# Design review: a minibinder for a Nocardia DUF4254 protein

The target was a DUF4254 domain-containing protein from Nocardia, possibly a single domain of it.

Target sequence: MELPTKEQVLDAVRIAPRGGHPVLDSAYLLAGLHKHRPHAKTVAVVAIDTHRTRIVHDIDRWVAVELPLPPGGAHMHTESVGTVVDRLAEYSVAAHAALYTEPEWAIHAAWDRLAQLAIGYEDLVHEVSAGLRRLPSYEFVY

Starting binder: MPRKYPIVTDPADIKAAERWSKFSDEELLHYAKQMLRLFPRYVPPFFLQLYEERGGDIEETRAQV

Modelled complex:
């Protein structure tokens, strides 16, 4: 089972996927958390962010298990797949909400930001799927 | 012609449709294409209603993206 395309992820953020792909299921859950977060009280925000962190780790664990080990000398990626999917969900939710309330320049900024991130996800998928990039450990030591 | 999409009734959707009604048919086509790239299967109901009112066909537009 391969990483989903950017189109599949963007679709899953808006419409509940049919199931069978953990990353798409996770993207949908992350979108719901991002929709709720701006309206949540402080305690609920902490719970939301804890849940998002678990989902991000679950995505990265799935990637580590399902994708081939990168060849020696592959470049380290500065962000994990799970982190990028979480940001795709965040930016997609924001871009949609902007249509309702934001002035035109802010709508365009939100759309450009999402479009650029979607291209970045697509590049990450190609590099990871080809074994050209070693992903950062989800258990980073600081 | 029968409507392909339901009439929006949520006040937020109605207000959004009014804000977006200022755009020309050409501008709405441009935005429809951008929306389909960013929201592949989900275009907001207020936009679908406005686009249909202007004679647009979102499925035809999706085929162009």
């Amino acid at each position: 089972m391969e990483l989903p395309t950017k189109e599949q992820v963007l679709d899953a953020v808006r419409i509940a996927p049919r199931g069978g792909h953990p990353v798409l299921d996770s993207a949908y859950l992350l979108a719901g958390l991002h929709k709720h977060r701006p309206h949540a009280k402080t305690v609920a925000v902490v719970a939301i962010d804890t849940h998002r962190t678990r989902i991000v780790h679950d995505i990265d664990r799935w990637v580590a298990v399902e994708l081939p080990l990168p060849p020696g000398g592959a470049h380290m990626h500065t962000e994990s797949v799970g982190t990028v999917v979480d940001r795709l969900a965040e930016y997609s939710v924001a871009a949609h909400a902007a249509l309702y309330t934001e002035p035109e320049w802010a709508i365009h900024a939100a759309w450009d930001r999402l479009a650029q991130l979607a291209i970045g996800y697509e590049d990450l998928v190609h590099e990871v799927s080809a074994g050209l990039r070693r992903l950062p450990s989800y258990e980073f030591v600081y | 012609m029968p409507r392909k999409y339901p009439i929006v009734t949520d006040p937020a959707d109605i207000k959004a449709a009014e804000r977006w009604s200022k755009f020309s048919d050409e501008e709405l086509l441009h935005y429809a294409k951008q929306m389909l790239r960013l929201f592949p299967r989900y275009v907001p109901p207020f936009f679908l209603q406005l686009y249909e009112e202007r004679g647009g066909d979102i499925e035809e537009t999706r085929a162009q993206v």

All structures and binding changes here were computed by prediction, not measured.

## 1. W20A

Binder Trp20, in helix 1, lay against target Leu99 and Trp111 and hydrogen-bonded to the Leu99 backbone. Once W20A was introduced, predicted binding became far weaker than that of the starting design, the first incumbent. No reliable complex emerged, probably because alanine supplied neither the indole's surface nor its hydrogen-bond donor.

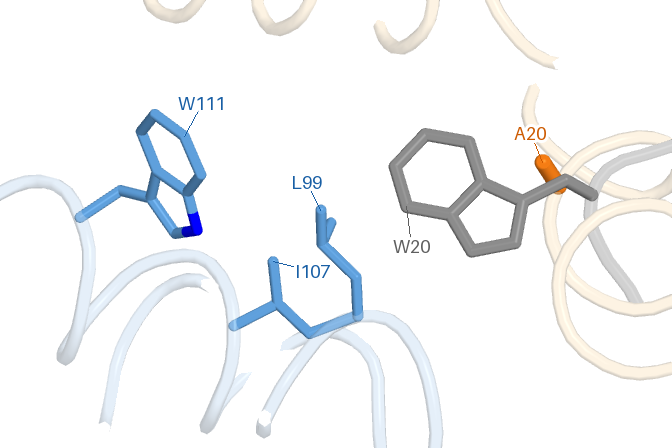
W20A near target Leu99, Ile107 and Trp111, with the old side chain gray, the new one orange and target residues blue. Each close-up shows one of several predicted models, with close polar atoms joined by dashes; the description keeps to bonds found in a majority of the models.

## 2. F46V

Binder Phe46, in helix 3, rested on target Leu99 and Tyr100. With F46V, predicted affinity fell steeply. The binder could not be placed confidently, suggesting that valine was too short to cover this hydrophobic pair.

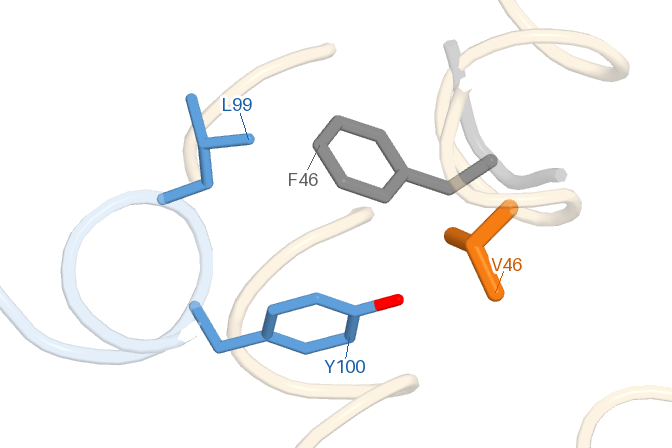
F46V beside target Leu99 and Tyr100.

## 3. L38E

Binder Leu38, in helix 2, contacted target Trp111, Leu114 and Ala115. The L38E variant was modelled as a much weaker binder. Its position was uncertain, but burying a carboxylate in this nonpolar patch was probably costly.

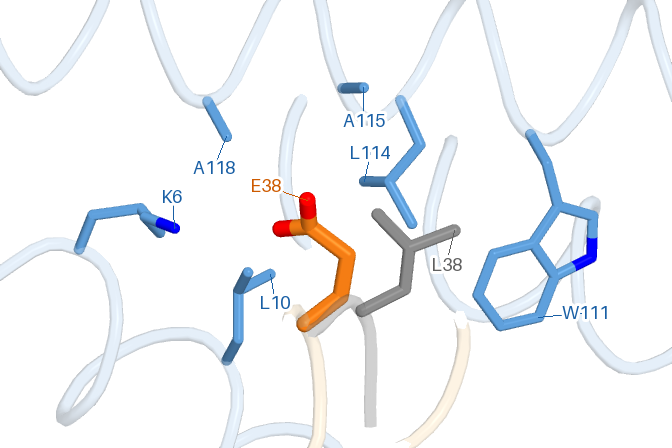
L38E among target Leu10, Trp111, Leu114 and Ala115.

## 4. Y31R/L38I/R41A

Binder Tyr31, in helix 2, hydrogen-bonded to target Glu104 and His108 and touched Trp111. The binder's Leu38 filled the nonpolar patch, while its loop residue Arg41 salt-bridged target Asp11 and touched Ile15. Together, Y31R/L38I/R41A appeared strongly unfavorable in the prediction. No dependable arrangement emerged. Lost aromatic packing, altered branching and the missing charge could each have contributed.

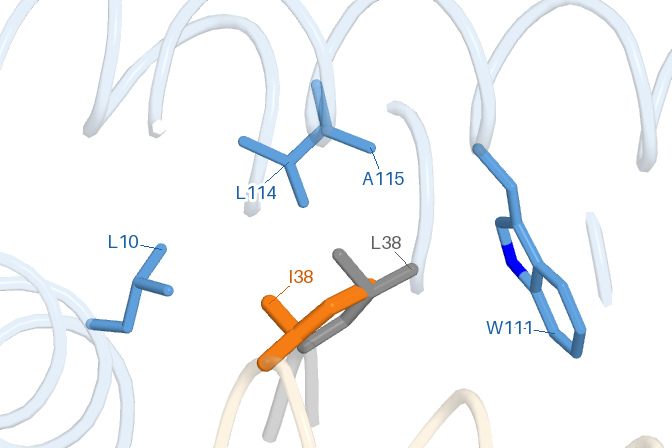
L38I laid onto the incumbent's pose, with target Leu10, Trp111, Leu114 and Ala115.

## 5. M35F/L38P/F39L

Binder Met35, in helix 2, met target Leu99 and Trp111. Beyond the binder's Leu38, its loop residue Phe39 contacted target Arg14, Ala95 and His96. The design bearing M35F/L38P/F39L was predicted to bind far worse than the incumbent and had no trustworthy placement. Proline may have distorted the helix, though no substitution was isolated.

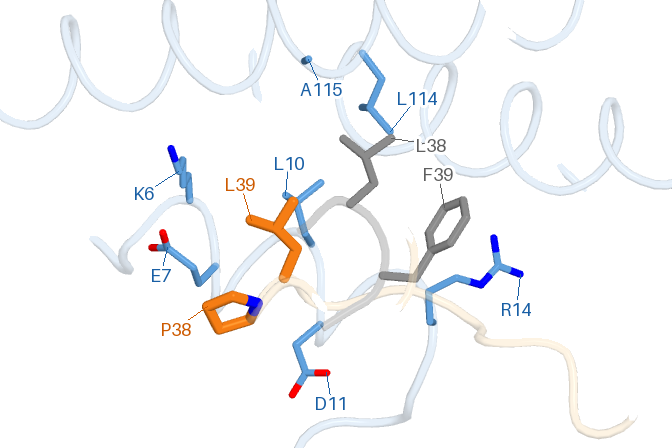
F39L and L38P laid onto the incumbent's pose, with target Leu10, Arg14, Leu114 and Ala115.

## 6. A16V

Binder Ala16, in helix 1, sat against target Tyr100. Once A16V was introduced, predicted binding weakened. Valine kept that contact, so the contacts alone did not explain the decline. Its branched side chain may have fitted the tight space or the helix less well.

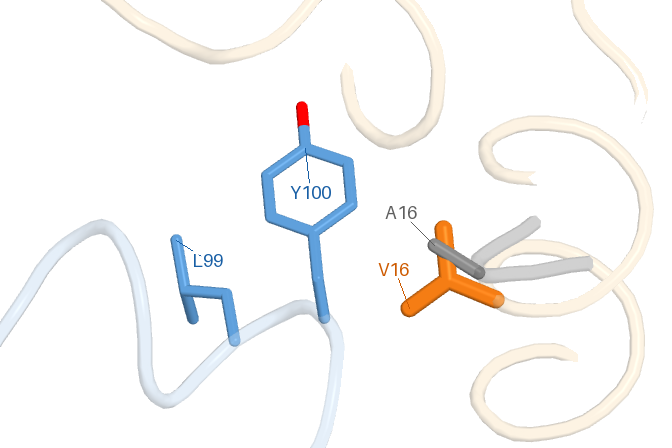
A16V beside target Leu99 and Tyr100.

## 7. A16P

The same binder alanine facing target Tyr100 became proline. With A16P, predicted affinity dropped sharply, and no credible complex formed. Proline lacks a backbone NH and probably disturbed helix 1. Both replacements were consistent with a need for a small, helix-friendly residue.

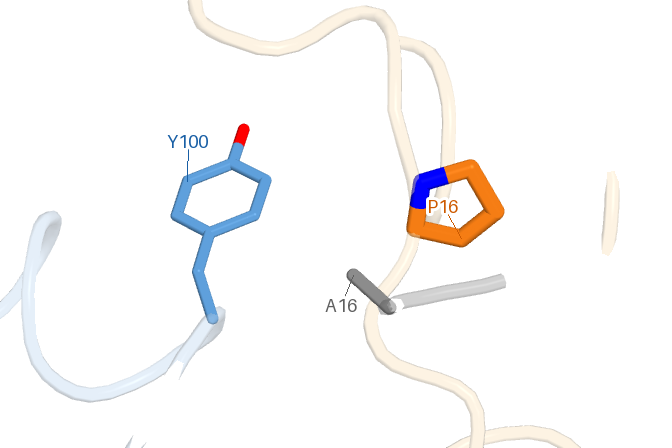
A16P beside target Tyr100.

## 8. Y42W

Binder Tyr42, in the loop, lay against target Arg14 and His96. The Y42W variant was modelled as binding about as well as the incumbent, which was retained. Tryptophan kept both partners, suggesting room for a larger aromatic. Elsewhere, binder Phe39 reached target Trp111, while binder Tyr31, Pro40 and Arg41 lost some packing.

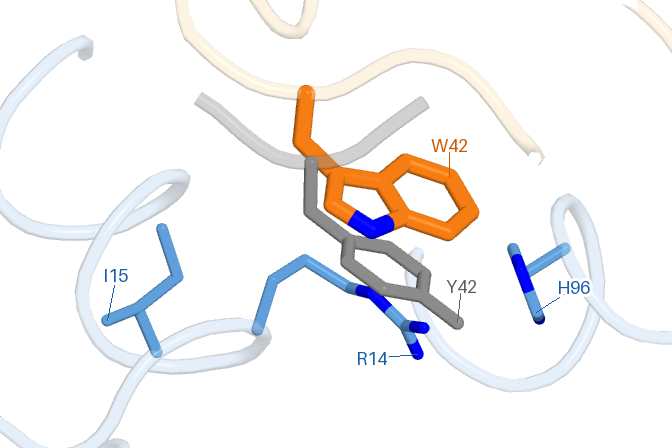
Y42W with target Arg14, Ile15 and His96.

## 9. R19Y/L38K

Binder Arg19, in helix 1, hydrogen-bonded to the backbone of target Leu99, Tyr100 and Glu102, while binder Leu38 occupied the nonpolar patch. As a pair, R19Y/L38K appeared to disfavor predicted binding heavily. The binding mode was unresolved. Either substitution could have been responsible, since tyrosine cannot match arginine's several donors and lysine brought charge to a greasy surface.

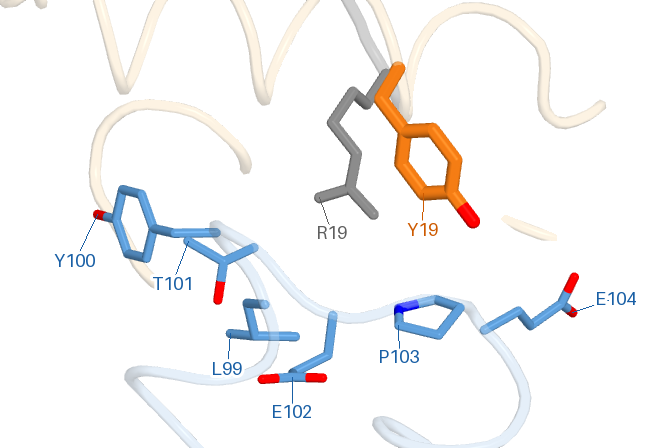
R19Y laid onto the incumbent's pose, with target Leu99, Tyr100 and Glu102.

## 10. Y42F/P44N/F46W

Binder Tyr42 touched target Arg14 and His96. The binder's loop residue Pro44 only grazed target His96, Leu99 and Tyr100, and its Phe46 covered the latter two. The design bearing Y42F/P44N/F46W was expected to bind much worse than the incumbent. It could not be positioned reliably. A looser loop or crowding by tryptophan were possible causes.

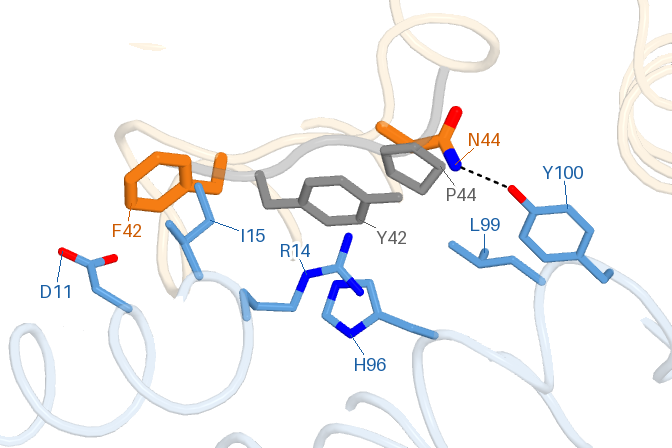
Y42F and P44N near target Arg14, His96, Leu99 and Tyr100.

## 11. L38E/Y42D

Binder Leu38 contacted target Trp111, Leu114 and Ala115, and binder Tyr42 contacted target Arg14 and His96. Once L38E/Y42D was introduced, predicted binding weakened, though less than with L38E alone. Binder Glu38 kept only target Leu114, while binder Asp42 salt-bridged target Arg14 and hydrogen-bonded to His96. These polar bonds probably offset part of the glutamate's cost, but Y42D was never tested alone.

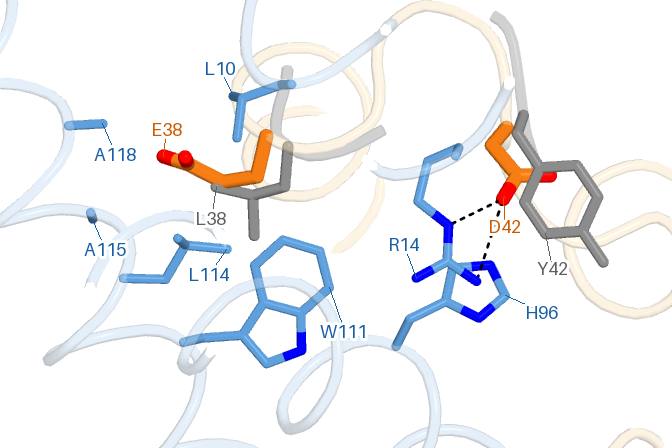
L38E and Y42D with target Arg14, His96, Trp111 and Leu114.

## 12. A12Y/F46L

Binder Ala12, in helix 1, skimmed target Tyr100, while binder Phe46 covered target Leu99 and Tyr100. With A12Y/F46L, predicted affinity fell a long way, leaving no convincing complex. Given the F46V result, losing the ring at binder position 46 might have sufficed, so the tyrosine's effect remained unknown.

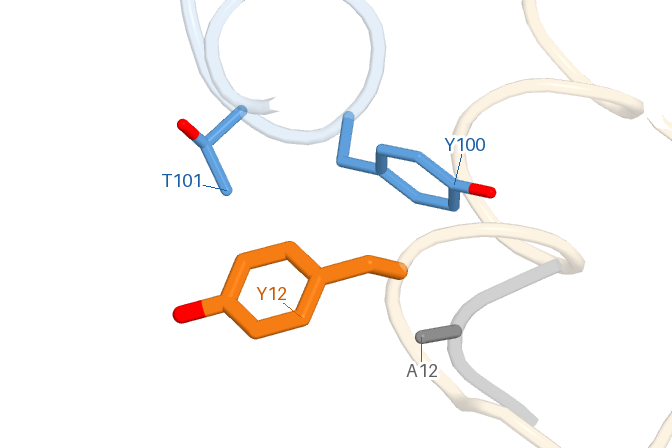
A12Y laid onto the incumbent's pose, with target Tyr100 and Thr101.

## 13. R41V

Binder Arg41 touched target Asp11 and Ile15, forming a salt bridge and a backbone hydrogen bond with the aspartate. The R41V variant was modelled as a weaker binder. Valine still touched both residues but made neither polar bond, which suggested that packing alone was not enough here.

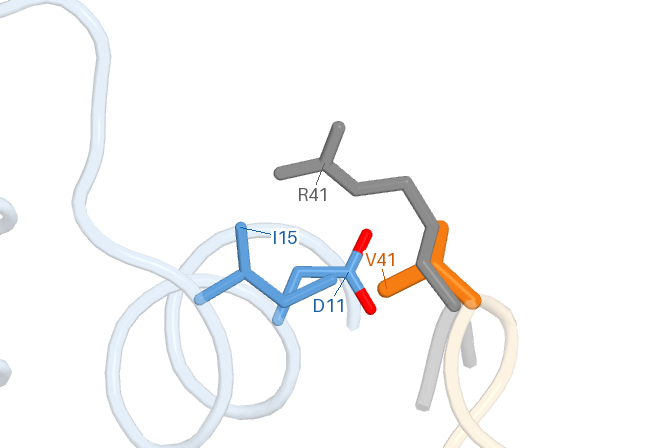
R41V beside target Asp11 and Ile15.

## 14. A12F/Y31R/R41Q

Binder Ala12 brushed target Tyr100, binder Tyr31 engaged target Glu104, His108 and Trp111, and binder Arg41 paired with target Asp11. Together, A12F/Y31R/R41Q appeared highly unfavorable to predicted binding. No placement was dependable. As in design 4, an aromatic and a salt bridge were removed together, and their effects could not be separated.

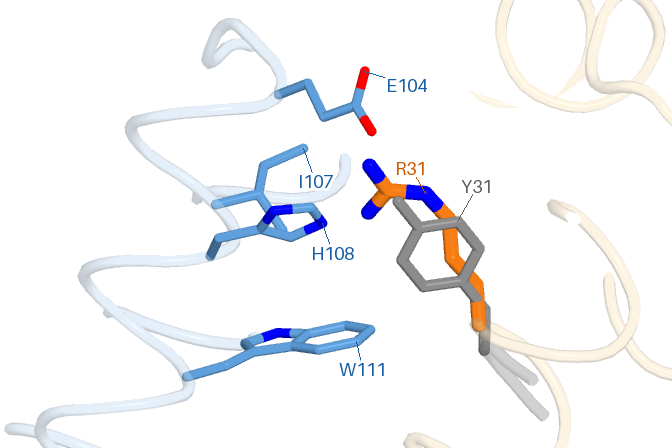
Y31R laid onto the incumbent's pose, with target Glu104, His108 and Trp111.

## 15. A12M

Binder Ala12, at the margin of target Tyr100, became methionine. The design bearing A12M was predicted to bind far better than the incumbent and replaced it. Methionine itself still only grazed the tyrosine. Elsewhere, binder Arg19 reached target Thr101, and binder Leu38 and Phe39 reached target Leu10, while binder Tyr31, Met35 and Pro40 each lost a partner. The binder may have settled differently, but local contacts did not explain the gain.

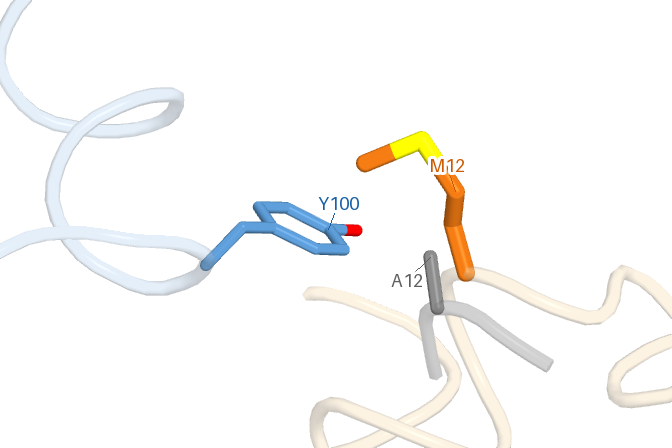
A12M beside target Tyr100.

## 16. H30Y/Y31F/Q34R

In helix 2 of the A12M incumbent, His30 had no steady partner, Tyr31 hydrogen-bonded to target Glu104 and His108, and Gln34 touched target Trp111. Once H30Y/Y31F/Q34R was introduced, predicted binding tightened, and this design became the incumbent.

Binder Tyr30 and Phe31 both lay against target His108, with Phe31 also reaching Ile107. Binder Arg34 kept target Trp111, hydrogen-bonded to His108 and salt-bridged Asp112. The added packing and charge pairing plausibly outweighed the lost hydroxyl bonds, though no single substitution could be credited.

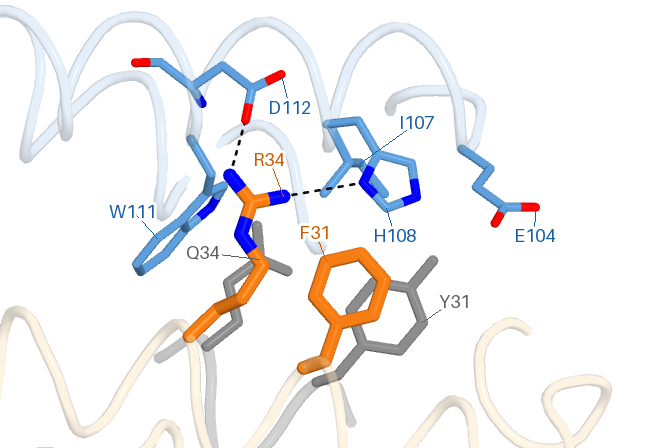
Y31F and Q34R with target Ile107, His108, Trp111 and Asp112.

## 17. A17K/M35F

Binder Ala17, in helix 1, had no lasting target contact, and binder Met35 now touched only target Trp111. With A17K/M35F, predicted affinity rose, and both substitutions were carried forward. Binder Phe35 spanned target Leu99 and Trp111, although binder Phe31 lost target Ile107. Fuller hydrophobic coverage was a likely reason. Binder Lys17 found no steady partner, but an indirect contribution remained possible.

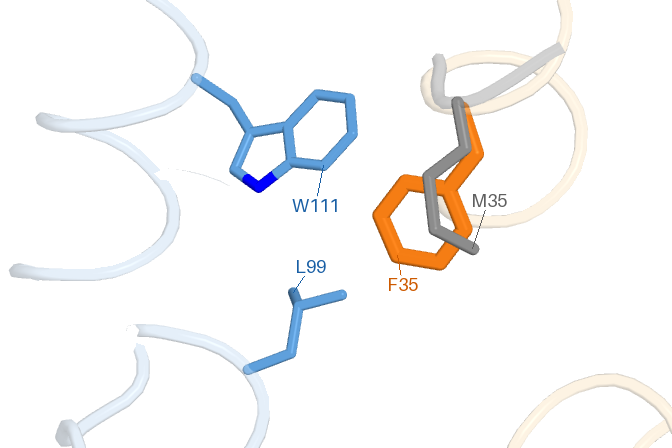
M35F with target Leu99 and Trp111.

## 18. R19L

Binder Arg19 hydrogen-bonded to the backbone of target Leu99, Tyr100 and Glu102 and rested on Thr101. The R19L variant was modelled as a far weaker binder than the incumbent. Leucine made only glancing contact with target Tyr100. The arginine had probably capped the carbonyls at the end of a target helix, which a nonpolar side chain cannot do.

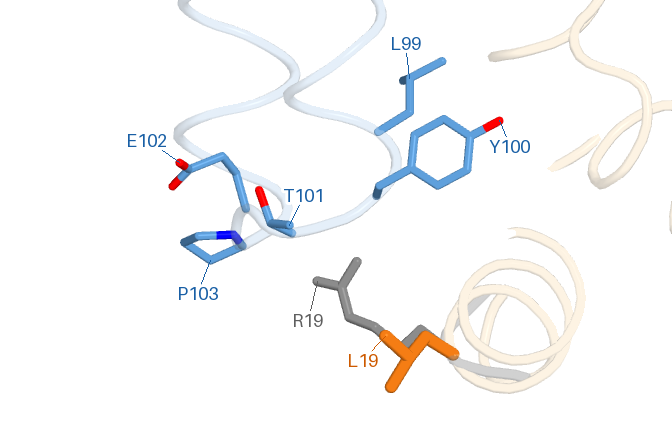
R19L with target Leu99, Tyr100, Thr101 and Glu102.

## 19. R34E/F39Q

Binder Arg34 engaged target His108, Trp111 and Asp112, while binder Phe39 nestled among target Leu10, Arg14, Ser92, His96, Trp111 and Leu114. Together, R34E/F39Q appeared to disfavor predicted binding, and the incumbent stayed.

Binder Glu34 put a like charge near target Asp112. Binder Gln39 hydrogen-bonded to target His96 but packed against only Leu10 and Trp111. Binder Tyr30 gained hydrogen bonds, while binder Arg41 lost its salt bridge. Repulsion and reduced packing probably both contributed.

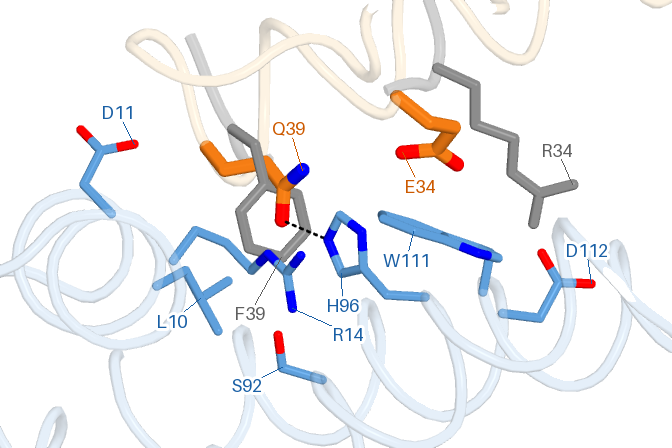
F39Q and R34E with target Leu10, His96, Trp111 and Asp112.

## What the predictions favored

The best was design 17, carrying A12M/A17K/H30Y/Y31F/Q34R/M35F. It had a confidently modelled interface and was predicted to bind far better than the start.

Final binder: MPRKYPIVTDPMDIKAKERWSKFSDEELLYFAKRFLRLFPRYVPPFFLQLYEERGGDIEETRAQV

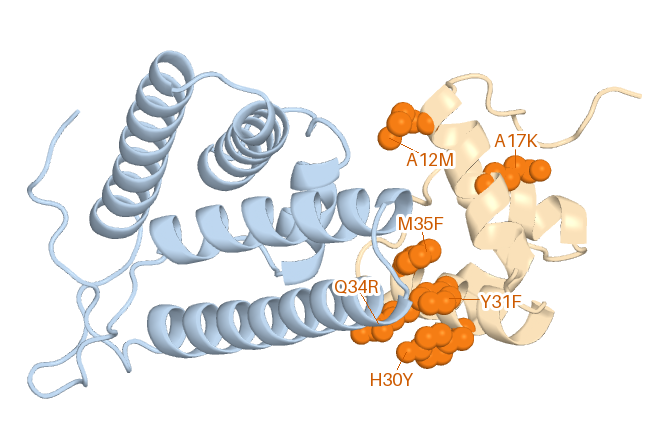
The final complex, with the target pale blue, the binder pale orange and side chains that differ from the start as orange spheres.

The predictions favored large hydrophobic side chains over target Leu99, Tyr100, Trp111 and Leu114. Single substitutions supported binder Trp20, Leu38 and Phe46 in that role. Binder Phe35 and Phe39, and the aromatics at 30 and 31 facing target His108, were supported only by combined changes.

Around this core, they favored binder arginines at 19 for the target backbone near Leu99, at 41 for target Asp11 and, less certainly, at 34 for target Asp112. Alanine suited binder position 16, either tyrosine or tryptophan served at 42, and methionine at 12 gave the largest predicted gain for unclear reasons.

The changes to avoid in the binder, by these predictions, were shrinking Trp20 or Phe46, placing charge at 38, putting valine or proline at 16, making Arg19 or Arg41 nonpolar and, more tentatively, setting an acid opposite target Asp112.